On the Mut7-C RNAse domain-containing protein from Chitinophagaceae, a binder faces a mixed surface: leucine, proline and phenylalanine side chains lie among lysine, glutamine and exposed loop backbone. The problem is to cover the nonpolar groups without stranding the polar ones away from water or a partner.

Target sequence: MSTQPRFVADVHLGRLARQLRMLGFDTAYSAAWSKPQLLKTAVSKNRILLTRQTALAQNPFLQTFIIESEHTAPKLAQVIAHFGRHHLEPFTRCMACNCLLEPVQKADVLHRLQPATIQEFHHFWQCPQCSRVYWQGSHYQRMMQQINQLKND

Starting minibinder, 73 residues: LRELFRSGGNEELFGRIARDHARDVREARIPDDDIAVKVLLITIRAASKEAGISLEVTDAEARETNVLDFLKQ

A model of the two together, with the target as the first chain:
């Protein structure tokens, strides 16, 4: 277990891809990809393909992880339980761009924040590509609560 | 391998898969290299499984590069 797994998500798994990015996993995804573009990314970049298509399992050219649930919360839990919580690096990647995030001073992003956020939170990160700002709000806290309830099997 | 794809009345199915793949690869501007061959083989294997077709080619034989030449025709 020396390196964090790198993923590519099937087109129907966009929310899962964004959640994995929030947790720091390098996860390639595009809603616009054709099947050949998806498969090329998995093979050429040596990424684990997250998919619900069981016919793609057990192929000698492809690393596949089959997502068994149709529901969002069990999908994330399935991935984290299998690959391990020790790989989590929250707030290192942009949910939209998959780019590495940079810490930013609150003062430099005040114009992008609601007053309640300014009062409640003190640590912020920003995507250098799309300028989206991130902080450890309620969505992150609920996600971590869900993950912390997973057993180490 | 060409004989296998033509046996059992499967020629039309695999021919259509190969043509659709070649079109998609061209439109997606994927280089015609070993990766494109692997993508095609992955696609054929998945389609065979979903259709319930027994593809008798072993995994080692499916990795041979000449499959692309056959299926591009």

All structures and binding changes here come from a computational assessment of predicted interfaces, not from measurement.

At the start, binder helix 2 supplies most of the contacts, while helix 1 and the following loop lie by target Pro36 and Gln37. Each variant is built on and compared with the reference, the best design so far. Mutations are always in the binder.

The predicted effect of Ile30 to Met in the loop and Ile35 to Leu in helix 2 is about neutral. Met30 keeps target Pro36 and Lys40 but loses Gln37, while Leu35 keeps Ser44 and trades Lys40 for Val43. Similar nonpolar side chains seem tolerated here, but neither mutation is carried forward.

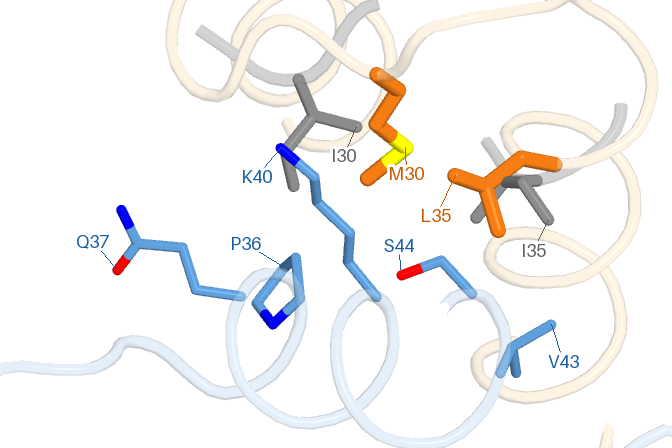
Ile30 to Met and Ile35 to Leu by target Pro36, Gln37, Lys40, Val43 and Ser44, with old side chains gray, new ones orange and target residues blue. Each close-up shows one of several predicted models, with close polar atoms joined by dashes; the text goes by what most predictions agree on, which may be fewer bonds.

The computed outcome for Ala28 to Gly in helix 1 and Arg45 to Val in helix 2 is a large loss. In the reference, Ala28 rests on target Gln37 and Arg45 grazes Gln58 and Asn59; the variant cannot be placed reliably. Both new residues favor helices less, which may contribute.

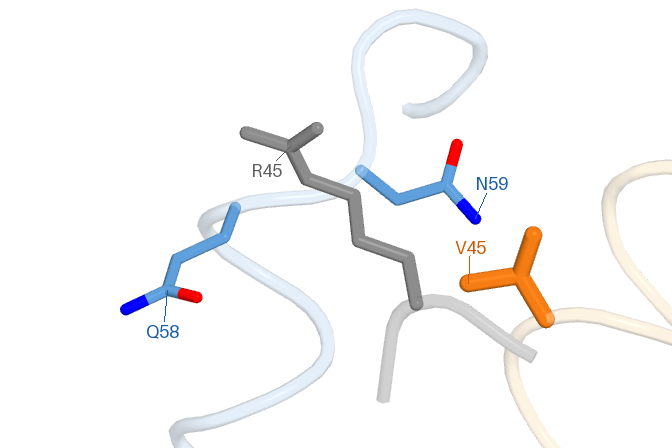
Arg45 to Val beside target Gln58 and Asn59.

With Asn10 to Glu and Gly15 to Phe, both in helix 1, the binder is predicted to bind far more strongly. Neither position holds a steady target contact before or after. Elsewhere, binder Val25 replaces Asp24 and Ile30 against target Pro36, Arg45 gains a hydrogen bond to the target's Gln58 backbone, and Ile42 leaves target Asn59. A firmer helix 1 is a plausible indirect cause, though neither mutation can be credited alone. This variant becomes the reference.

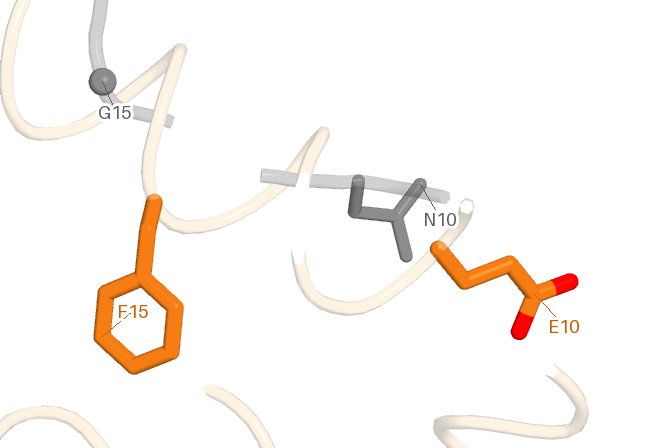
Asn10 to Glu and Gly15 to Phe, with no target residue near enough to draw.

Changing Ile42 to Asn and Glu50 to Asp in helix 2 sharply lowers modelled affinity. Ile42 normally sits against target Leu39, Phe61 and Leu62, and Glu50 against Ala55, but no dependable complex emerges for the variant. An amide probably suits that hydrophobic cluster poorly, and aspartate has less reach than glutamate.

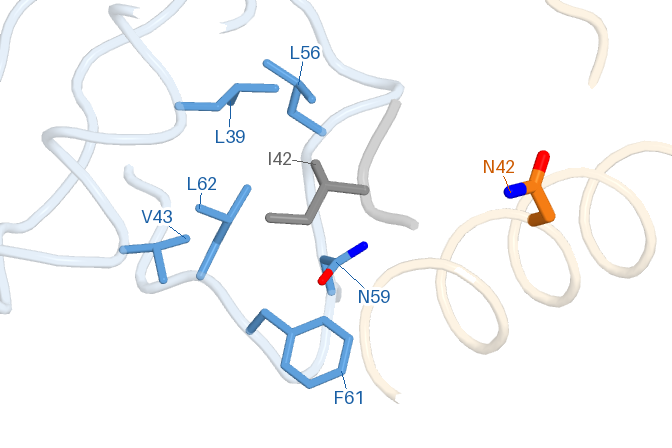
Ile42 to Asn, overlaid on the reference pose, among target Leu39, Phe61 and Leu62.

Take Arg45 to His and Lys49 to Asn, also in helix 2. The pair hurts predicted binding. Hydrogen bonds to the target backbone at Gln58 and Ala57 give way to bonds from His45 to Asn59 and from Asn49 to the Ala55 backbone. Binder His45 and Ile42 also settle against target Asn59. These contacts do not readily explain the loss, though longer, positively charged side chains may suit the loop's carbonyls better.

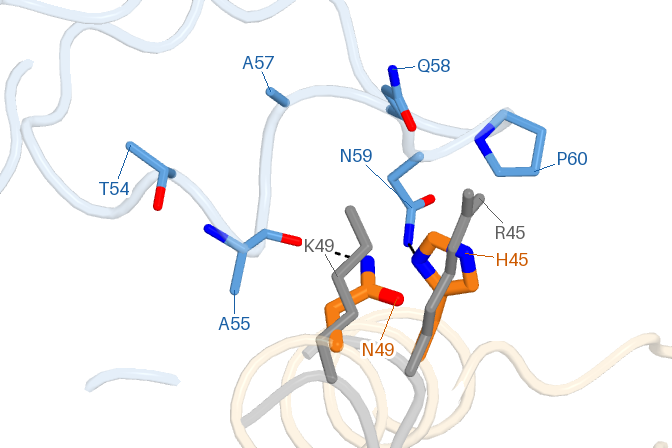
Arg45 to His and Lys49 to Asn along target Ala55, Ala57, Gln58 and Asn59.

The expected effect of Val25 to Ala and Ala28 to Met in helix 1 is strongly negative. Reference Val25 covers target Pro36, with Ala28 just brushing Ser34, Pro36 and Gln37. The variant's placement is uncertain, perhaps because it removes cover from the proline while adding bulk where space is short.

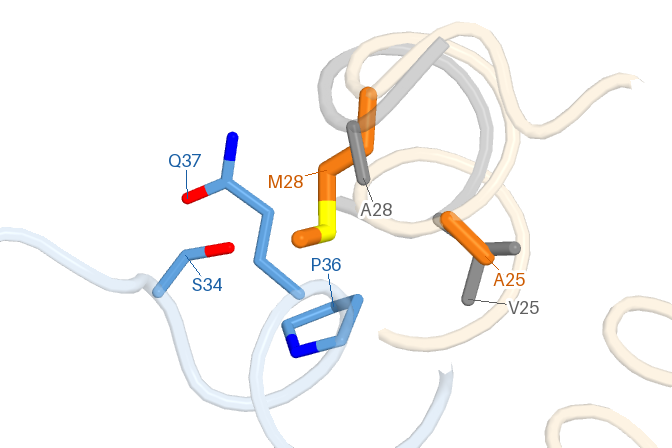
Val25 to Ala and Ala28 to Met, overlaid on the reference pose, near target Ser34, Pro36 and Gln37.

For Asp24 to Met in helix 1 and Ile42 to Ser, the modelled outcome is a heavy loss, with no convincing bound arrangement. Asp24 only skims target Pro36 in the reference, so the likelier cause is a small, polar serine facing target Leu39, Phe61 and Leu62, although the pairing leaves this unproven.

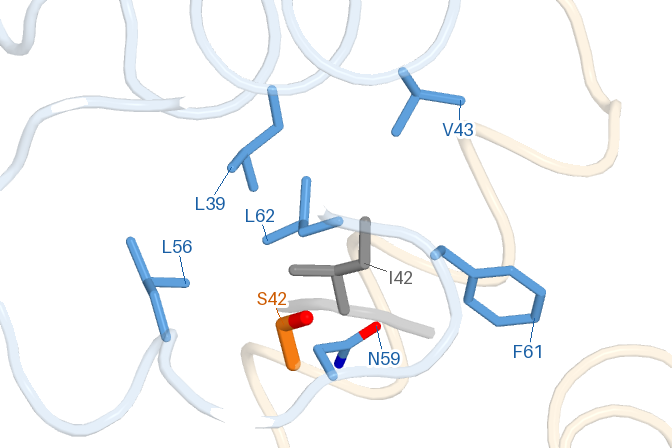
Ile42 to Ser in the reference pose, facing target Leu39, Phe61 and Leu62.

Carrying Ile42 to Lys and Arg45 to Leu, the binder is expected to bind far more weakly, and its position is unresolved. Lysine would bring a charge into the hydrophobic cluster, and leucine's side chain cannot hydrogen-bond to the target's Gln58 backbone as arginine does.

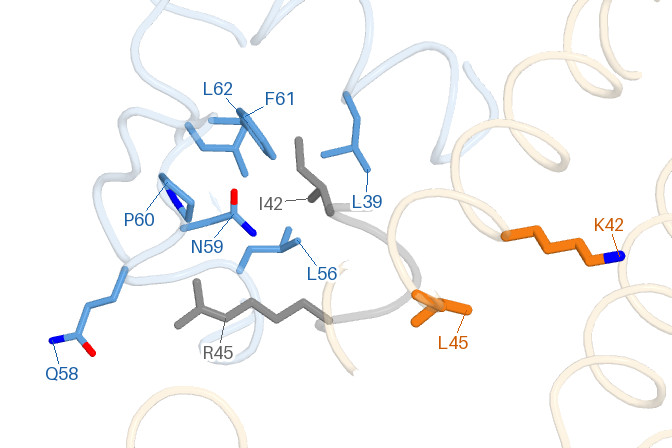
Ile42 to Lys and Arg45 to Leu in the reference pose, by target Leu39, Gln58, Phe61 and Leu62.

Here is what Ala28 to Gly with Lys49 to Ile does: it greatly lowers predicted affinity. Reference Lys49 lies across target Ala55 and bonds to the Ala57 backbone. Isoleucine cannot supply that bond and glycine may loosen helix 1, either of which could explain why no clear docking is found.

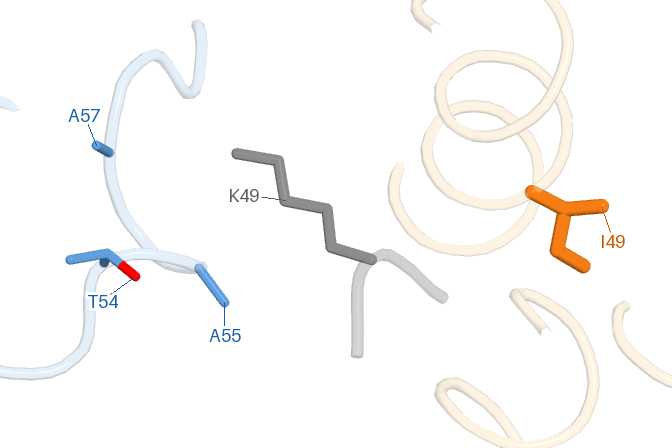
Lys49 to Ile, overlaid on the reference pose, near target Thr54, Ala55 and Ala57.

Consider Leu41 to Ile and Arg45 to Leu, a turn apart in helix 2. They badly hurt computed binding and leave no trustworthy complex. Leu41 ordinarily leans on target Phe61. Branching closer to the backbone may spoil that fit, while Leu45 again lacks a donor for target Gln58.

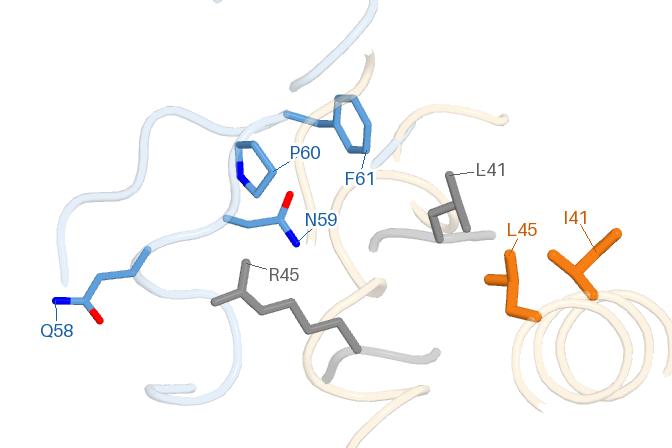
Leu41 to Ile and Arg45 to Leu in the reference pose, along target Gln58 through Phe61.

The modelled effect of Ala28 to Val and Glu50 to Gln is strongly negative. Ala28 lies near target Pro36 and Glu50 on Ala55 in the reference, but the variant's contacts cannot be assigned with confidence. Valine may crowd the interface edge or strain the helix, and the lost charge may also matter.

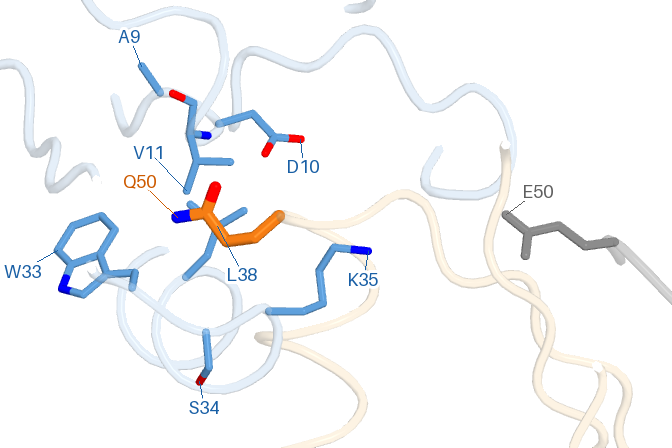
Glu50 to Gln, overlaid on the reference pose, with target residues including Trp33, Ser34, Lys35 and Leu38.

The predicted outcome for Lys38 to Leu and Leu41 to Ala in helix 2 is a large loss. In the reference both touch target Phe61, and Lys38 also reaches Val43. The variant has no well-defined placement, possibly because the shorter side chains leave the aromatic ring poorly covered.

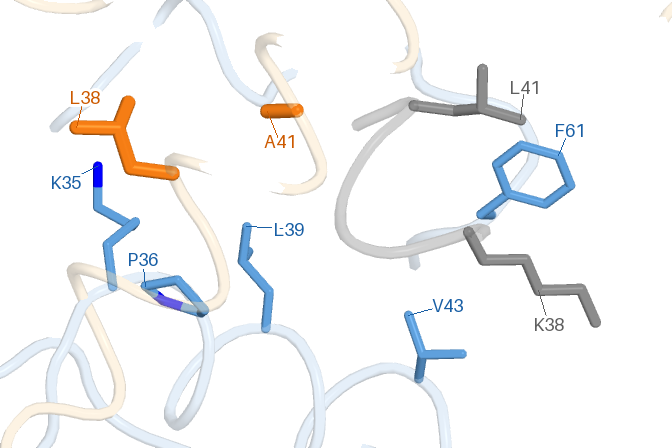
Lys38 to Leu and Leu41 to Ala in the reference pose, near target Leu39, Val43 and Phe61.

With Lys38 to Arg and Ala46 to Gly in helix 2, the binder is computed to bind far more weakly. Arg38 keeps target Phe61 but loses Val43. Gly46 hardly reaches target Ala55, whereas alanine fits against both Ala55 and Leu56. Binder Ile42 regains target Asn59, which apparently cannot offset the lost packing or a more flexible helix.

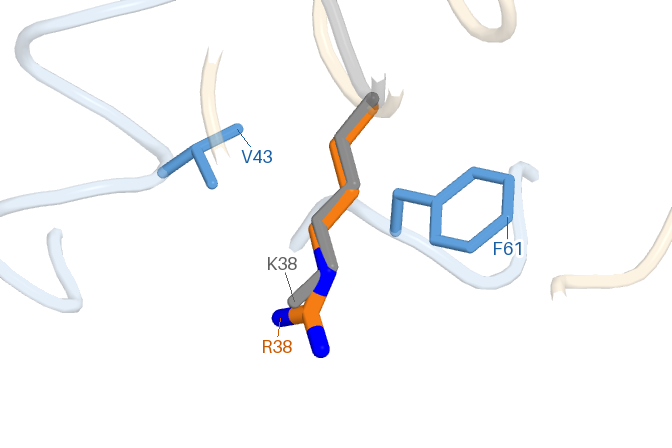
Lys38 to Arg beside target Val43 and Phe61.

Changing Asp24 to Leu and Arg45 to Trp steeply lowers expected affinity, and no reliable binding geometry remains. Asp24 has little contact with target Pro36 to lose, while a rigid indole may fit poorly where arginine reaches the target's Gln58 backbone.

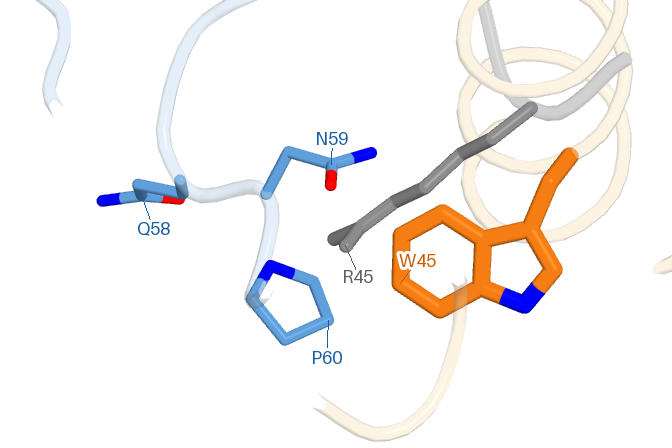
Arg45 to Trp in the reference pose, by target Gln58, Asn59 and Pro60.

Now take Val25 to Glu and Arg45 to Lys. They severely hurt predicted binding, leaving the complex ill-defined. Glutamate would set a charge against the nonpolar ring of target Pro36. Lysine keeps arginine's charge but may not reproduce its bond to the target's Gln58 backbone.

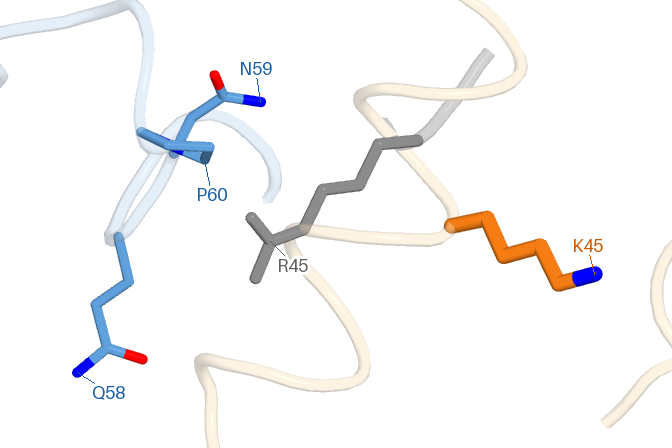
Arg45 to Lys, overlaid on the reference pose, beside target Gln58, Asn59 and Pro60.

The computed effect of Val57 to Ile and Glu61 to Phe, both in binder helix 3, is positive. Neither position touches the target steadily before or after, so contacts do not explain the gain; better packing within the binder is one possibility. Both mutations join the reference.

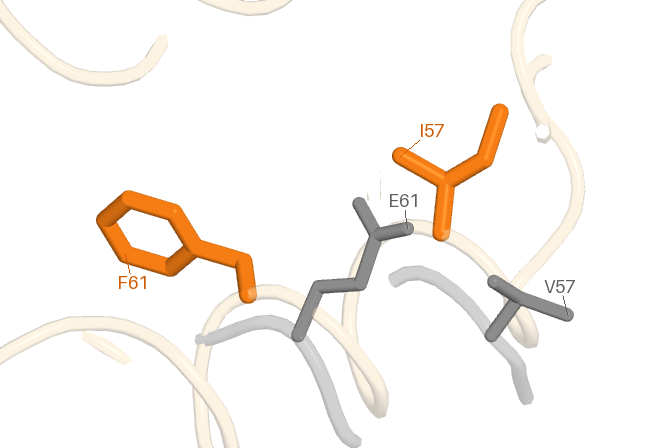
Binder Val57 to Ile and Glu61 to Phe, with no target residue near enough to draw.

For Arg45 to Asn and Glu50 to Pro, the predicted outcome is a large loss. In the updated reference, Arg45 only grazes target Gln58, Asn59 and Pro60, while Glu50 hydrogen-bonds to Gln53 and rests on Ala55. Proline would remove that bond and could distort helix 2, consistent with the lack of a credible complex.

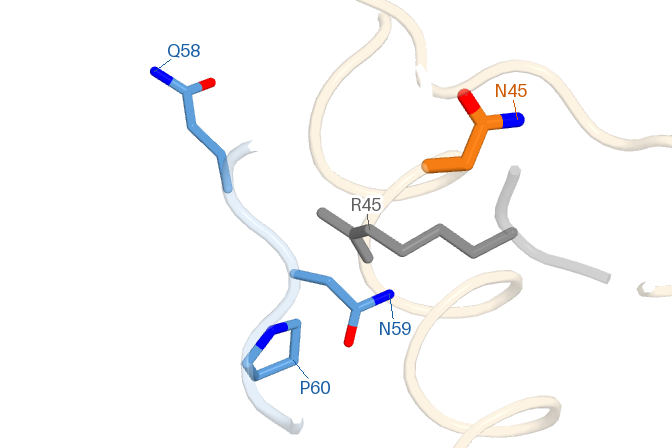
Arg45 to Asn in the reference pose, near target Gln58, Asn59 and Pro60.

The best design carries Asn10 to Glu, Gly15 to Phe, Val57 to Ile and Glu61 to Phe. Its interface is confidently modelled, and it is predicted to bind far better than the start.

Final sequence: LRELFRSGGEEELFFRIARDHARDVREARIPDDDIAVKVLLITIRAASKEAGISLEITDAFARETNVLDFLKQ

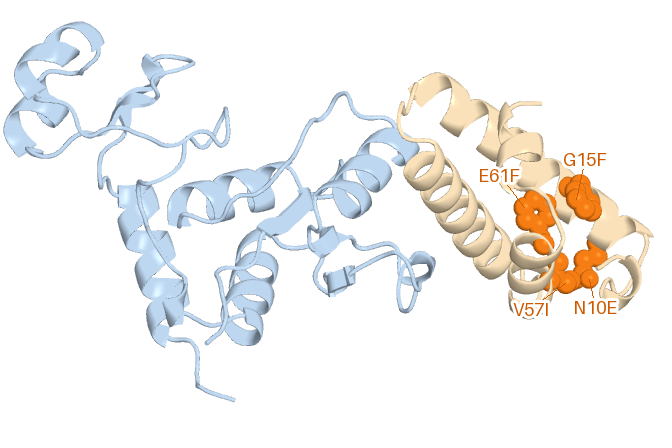
The final complex, with the target pale blue, the binder pale orange and side chains that differ from the start as orange spheres.

The predictions favor a largely nonpolar face on binder helix 2, although paired mutations make each position's role an inference. Ile42 meets target Leu39, Phe61 and Leu62; Leu41 and the long chain of Lys38 cover target Phe61; Val39 lies on target Pro36, Leu39 and Lys40; and Ala46 fits against target Ala55 and Leu56. In helix 1, they favor nonpolar Val25 over target Pro36 and a small alanine at 28. Binder positions 30 and 35, by target Lys40, accept similar hydrophobic residues.

At the polar rim, the predictions favor keeping the binder's long, charged Arg45, Lys49 and Glu50, the last bonded to target Gln53. They disfavor variants with polar or charged residues at binder positions 25 or 42, shortened side chains around target Phe61, or glycine or proline in the contacting stretches of helix. The predicted gains come from leaving the contact residues in place and changing helices 1 and 3 away from the target.